Biochemist: The target is a DUF3850 domain-containing protein from the Alteromonas/Salinimonas group: MKIQIVLTDGAIRNSYINLRGHLDKFADRFIGAADMTRKGQYLKLDVGSGVSFETDVCGKHQRFRNRSVLKVLNDRFNFVAGDVLVIEQLTEGNWKVSIA

The starting binder is a nanobody, numbered sequentially rather than by an antibody scheme: QVQLQESGGGLVQAGGSLRLSCAASGTIVSENVMGWYRQAPGKQREWVAGILIDGITVYADFVKGRFTISRDNAKNTVFLQMNSLKPEDTAVYYCNRLGASRSDRGSPWGKGTQVTVSS

The two are predicted to dock like this:
Amino acid sequence: MKIQIVLTDGAIRNSYINLRGHLDKFADRFIGAADMTRKGQYLKLDVGSGVSFETDVCGKHQRFRNRSVLKVLNDRFNFVAGDVLVIEQLTEGNWKVSIA
Amino acid sequence: QVQLQESGGGLVQAGGSLRLSCAASGTIVSENVMGWYRQAPGKQREWVAGILIDGITVYADFVKGRFTISRDNAKNTVFLQMNSLKPEDTAVYYCNRLGASRSDRGSPWGKGTQVTVSS
């Protein structure tokens, strides 16, 4: 399964990956509340070059909670608005993130 | 070979509306994330709007609800409805697959369609 995310200026500036419209693609156990004390189970995001991150999905804000994912990718690729991320499911809890 | 033909531009007064069309061949618009870019003289091409494979739409911040992207999959065509046009919207408008502006991808561009908004 693949998810495509179009990056906006706001998302780049604030380092978030907006999952609006895609929450149903994640098992409920990975989806946590907005409260940091009620996080979901962590999934693993492989961003290439031997780098990976753990994060849950914030159900309220509909995004990956860990902002370091986009920060590292942006340092590597210098995103502009309209760039597309591809988020590919390898297993239920292991995903790969790349640029389209 | 992918070919993209933009049309529907023209001269319009501020506050007016235009509807742009993009006829595609050699690619299937419903199987790609499609979008619109624009380029004013002396400026870099910038992203305007996108439509995802599942039909979700996304817009650049400057659009502020004035434009609507859509597609007709049977006609393999993408549209941009532009309302409340401002002089700063004056540019050549291009459609493409989103991400095409990155130089390492080598994506083709059409000739574009000129939009001119007079005050």

Where does it sit?

Structural biologist: Every structure and outcome here is a prediction, with no measurement behind it. The site centres on target strand residues Gln4, Val6 and Gly82 to Val84. The binder's framework Trp47, CDR2 Leu52 and Val58, and CDR3 Leu98 gather around Val6, while its Arg102 pairs with target Asp83.

Biochemist: What does the first round, I53L/Y59W, do?

Structural biologist: The ranking is essentially unchanged, so the start remains the running best. Before and after, these CDR2 side chains only graze target Gln4 and Thr8, respectively.

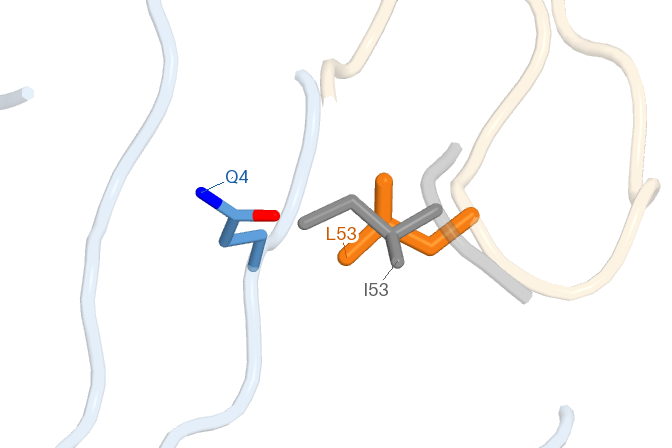
I53L beside target Gln4, with the old side chain gray, the new one orange and target residues blue. The close-ups each come from a single predicted structure, whose polar contacts are dashed; a bond that most other predictions lack is treated as absent in the text.

Biochemist: And R102I, in CDR3?

Structural biologist: It ranks far worse and is dropped. Arginine forms a salt bridge with target Asp83, hydrogen-bonds to the Phe77 backbone and lies against Ile99. The isoleucine variant cannot be placed reliably, so this particular design may depend on those contacts.

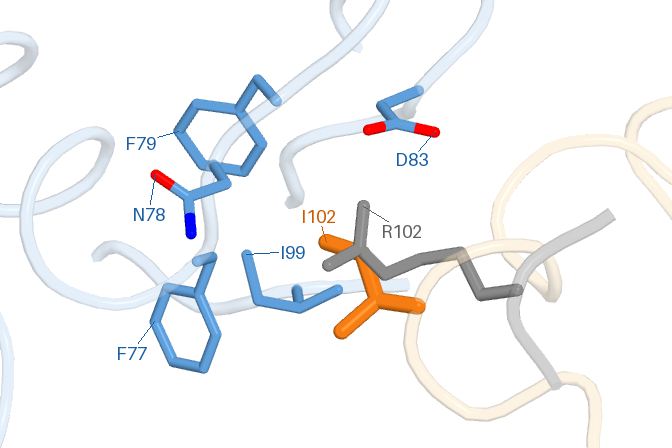
R102I with target Phe77, Asp83 and Ile99.

Biochemist: What about I53T/G106P?

Structural biologist: The modelled interface improves, and both edits are kept. Where Ile53 only brushes target Gln4, threonine's hydroxyl allows a hydrogen bond. CDR3 position 106 makes no lasting contact either way, and binder Arg105 trades its hydrogen bond to target Ala100 for packing against Ile99 and Ala100. Neither edit can be credited alone.

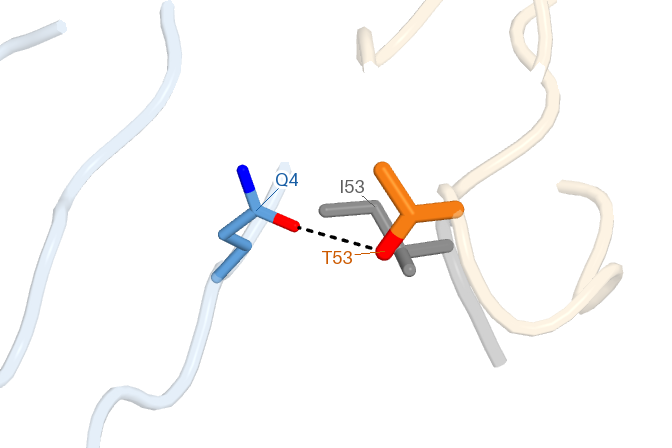
I53T with target Gln4.

Biochemist: How does L98I/R105G fare?

Structural biologist: It is expected to be a much weaker binder and is discarded. Leu98 rests on target Val6 and Val84, and Arg105 on Ile99 and Ala100, but the variant has no dependable pose. Isoleucine's earlier branching, the loss of arginine's side chain, or both could be responsible.

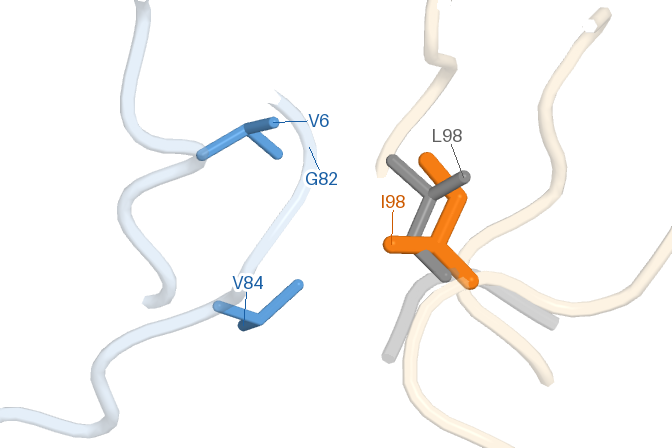
L98I with target Val6, Gly82 and Val84.

Biochemist: And R97Y, also in CDR3?

Structural biologist: It ranks worse, so Arg97 stays. Arginine just reaches target Ala100, and tyrosine holds no steady contact. Binder Arg102 and Arg105 also lose their packing at target Ile99 and Ala100, suggesting an indirect effect on the loop.

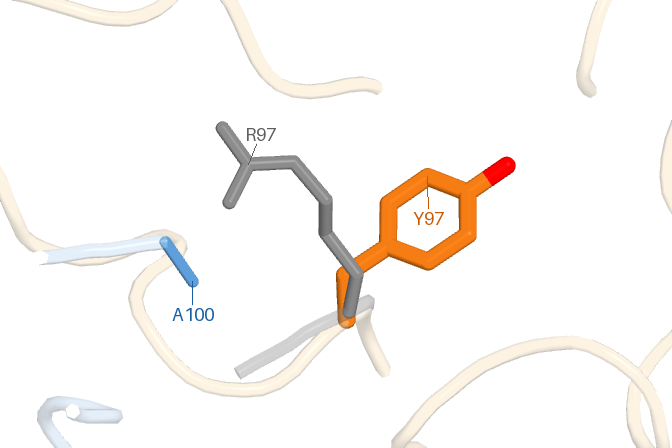
R97Y with target Ala100.

Biochemist: What happens with L52T?

Structural biologist: It ranks far better and becomes the running best. Leucine lies against target Val6, whereas the smaller, polar threonine lies against Gln4. Binder Thr53 gains packing and a backbone hydrogen bond with Gln4, and binder Asp54 gains a salt bridge to target Lys25. Threonine probably lets CDR2 settle more closely.

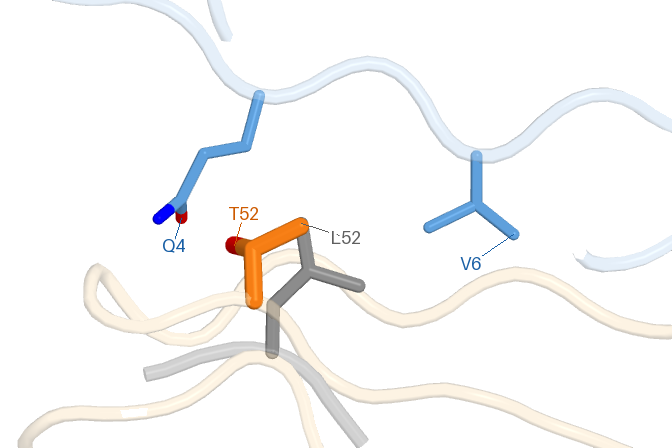
L52T with target Gln4 and Val6.

Biochemist: And V58I/L98F?

Structural biologist: The modelled interface deteriorates sharply, and neither edit is kept. Position 58 still meets target Val6. Phe98 keeps target Val84 but leaves Val6 for Gly82, Asp83 and Ala100, while binder Arg102 loses a hydrogen bond to the target's Asn78 backbone. Extra bulk at either position may fit poorly.

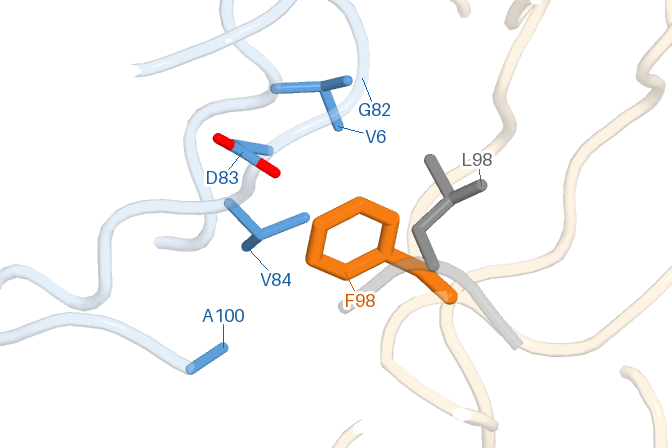
L98F with target Val6, Gly82, Asp83, Val84 and Ala100.

Biochemist: What does T53K/R102M do?

Structural biologist: The pair is predicted to destabilize the complex and is set aside. Lys53 still touches target Gln4 but loses threonine's hydrogen bonds. Met102 lies against target Phe77 and Ile99, without arginine's salt bridge or bonds to the target backbone. Either loss of polar pairing could matter.

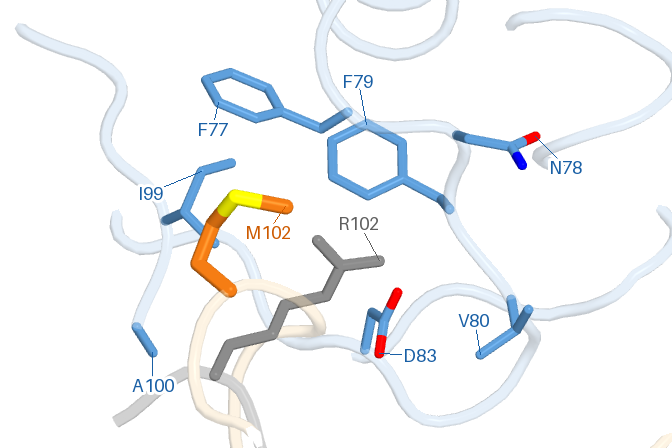
R102M with target Phe77, Asn78, Asp83 and Ile99.

Biochemist: And D54L/R102P?

Structural biologist: It ranks about level, so the running best stands. Leu54 only skims target His22 and Lys25, and Pro102 has no stable contact, so both salt bridges vanish. Binder Leu98 also loses target Val84. The contacts do not explain why this is tolerated.

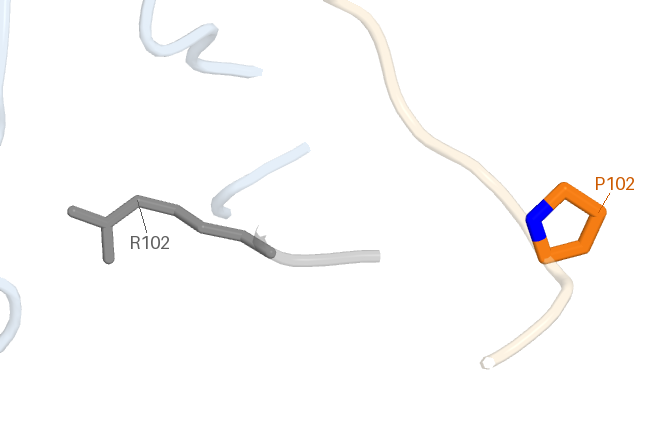
R102P, with the old binder laid onto the new pose.

Biochemist: What about S107D?

Structural biologist: There is no appreciable change in rank, and serine stays. Neither residue at this CDR3 position engages the target, although binder Asp61 now sits near the like-charged target Asp9.

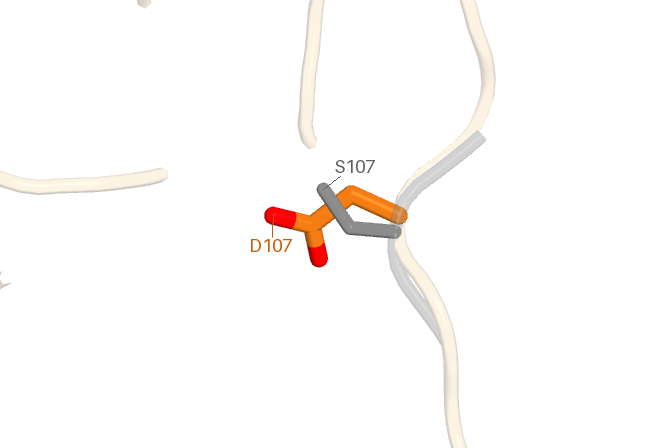
S107D, with no target residue near enough to draw.

Biochemist: How does T52L/V58A come out?

Structural biologist: A much weaker binder is expected, so it is dropped. Ala58 still touches target Val6, and Leu52 adds Val6 to the position's Gln4 contact. However, binder Val33 and Thr53 lose their packing on Gln4, and Thr53 its backbone hydrogen bond. Leucine may displace its neighbours, though this round does not isolate it.

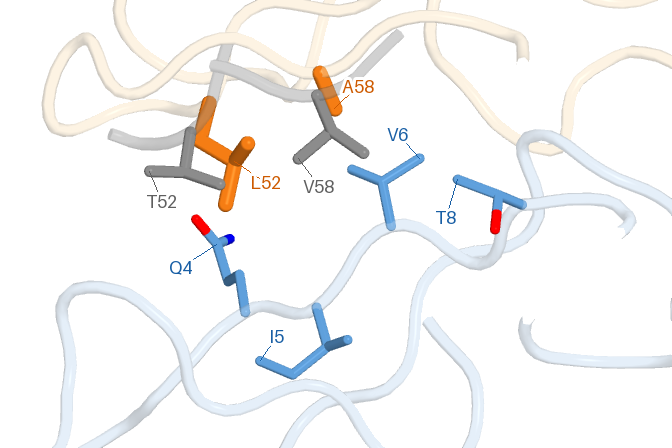
T52L/V58A with target Gln4, Ile5, Val6 and Thr8.

Biochemist: And D54E/V58T?

Structural biologist: Together they are predicted to stabilize the complex, and both carry forward. Glu54 keeps the salt bridge to target Lys25, and Thr58 keeps valine's contact with Val6. Glutamate reaches further and threonine adds polarity in a similar shape, but the unchanged contacts leave the gain unexplained.

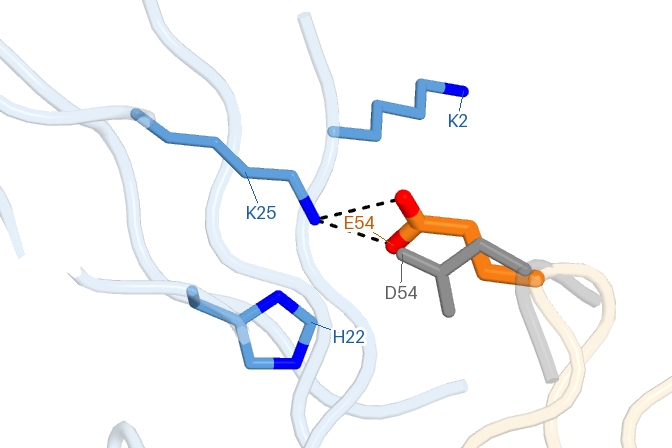
D54E with target Lys2, His22 and Lys25.

Biochemist: What comes of T52H/L98N?

Structural biologist: It ranks far worse and is discarded. Thr52 meets target Gln4 and Leu98 meets Val6 and Val84, but the variant finds no trustworthy placement. Histidine may be too bulky, or asparagine too polar for the two valines.

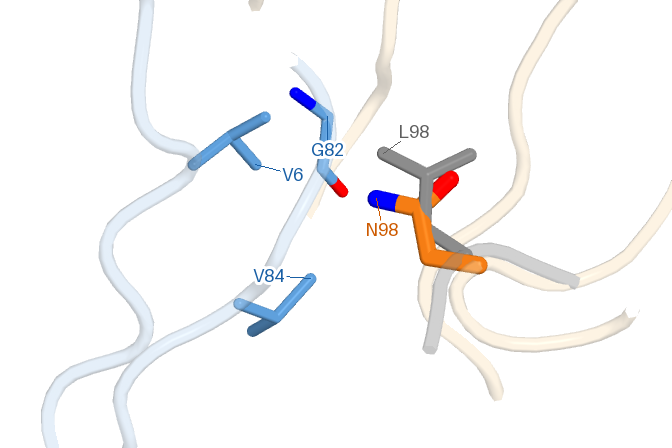
L98N laid onto the earlier design's pose, with target Val6, Gly82 and Val84.

Biochemist: And T58S/R102I?

Structural biologist: The modelled interface deteriorates, so the running best holds. Ser58 retains target Val6. Ile102 lies against target Phe79, Asp83 and Ile99 without arginine's polar bonds, and binder Asp61 loses its hydrogen bond to the target's Gly10 backbone. The cost cannot be assigned to one edit.

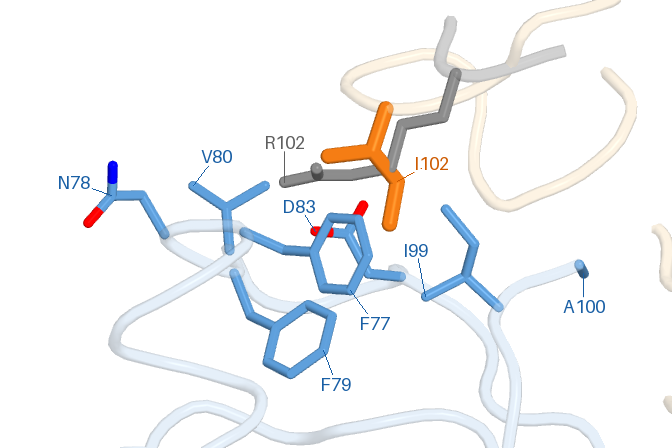
R102I with target Phe77, Asn78, Phe79, Asp83 and Ile99.

Biochemist: What about V33N, in CDR1?

Structural biologist: It is expected to be a weaker binder, so valine stays. Val33 touches target Gln4 and Val84. Asparagine instead hydrogen-bonds to Gln4, while binder Thr52 and Thr53 lose their packing there, and Thr53 its backbone bond. The new bond seems to cost a better arrangement.

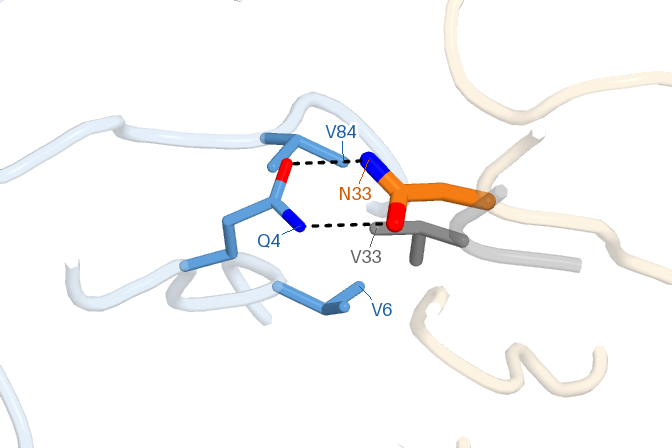
V33N with target Gln4, Val6 and Val84.

Biochemist: And T52L alone?

Structural biologist: It is predicted to destabilize the complex greatly and is not kept. Position 52 shifts from target Gln4 to Val6, binder Thr53 loses its packing and backbone bond to Gln4, and Glu54 loses target Lys25. This mirrors L52T, supporting the idea that threonine seats CDR2.

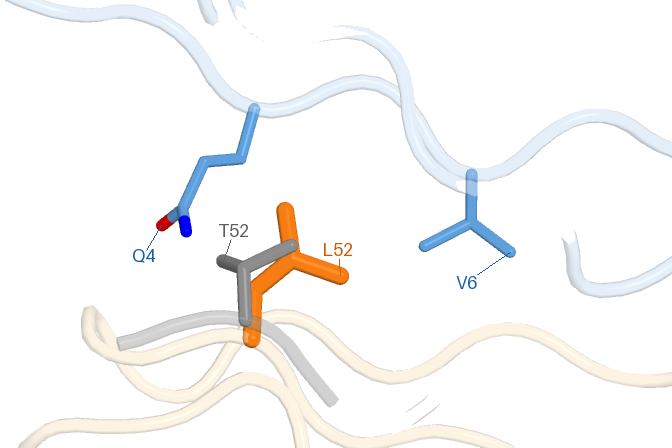
T52L with target Gln4 and Val6.

Biochemist: Which design is best overall?

Structural biologist: The one carrying L52T/I53T/D54E/V58T/G106P, which ranks far better than the start and has a confidently predicted interface: QVQLQESGGGLVQAGGSLRLSCAASGTIVSENVMGWYRQAPGKQREWVAGITTEGITTYADFVKGRFTISRDNAKNTVFLQMNSLKPEDTAVYYCNRLGASRSDRPSPWGKGTQVTVSS

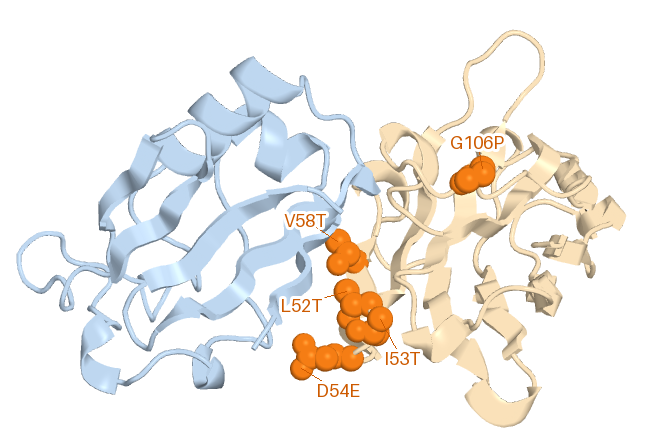
The final complex, with the target pale blue, the binder pale orange and side chains that differ from the start as orange spheres.

Biochemist: What does this target want from a binder?

Structural biologist: The predictions favor a hydrophobic core with a compact, polar CDR2 beside it. Binder Trp47, never varied, covers target Val6, Thr8, Ala81 and Gly82, while Leu98 spans Val6 and Val84 and Val33 spans Gln4 and Val84. Threonines at binder positions 52 and 53 engage target Gln4, with the clearest evidence for Thr52. Binder Glu54, facing target Lys25, and Thr58, on target Val6, are favored as a pair. Arginine at 102 suits target Asp83 and the nearby backbone, although D54L/R102P shows that the salt bridges are not always needed.

The predictions disfavor leucine at 52, asparagine at 33, tyrosine at 97 and isoleucine at 102. Every replacement of Leu98 also ranks far worse, though always alongside another edit.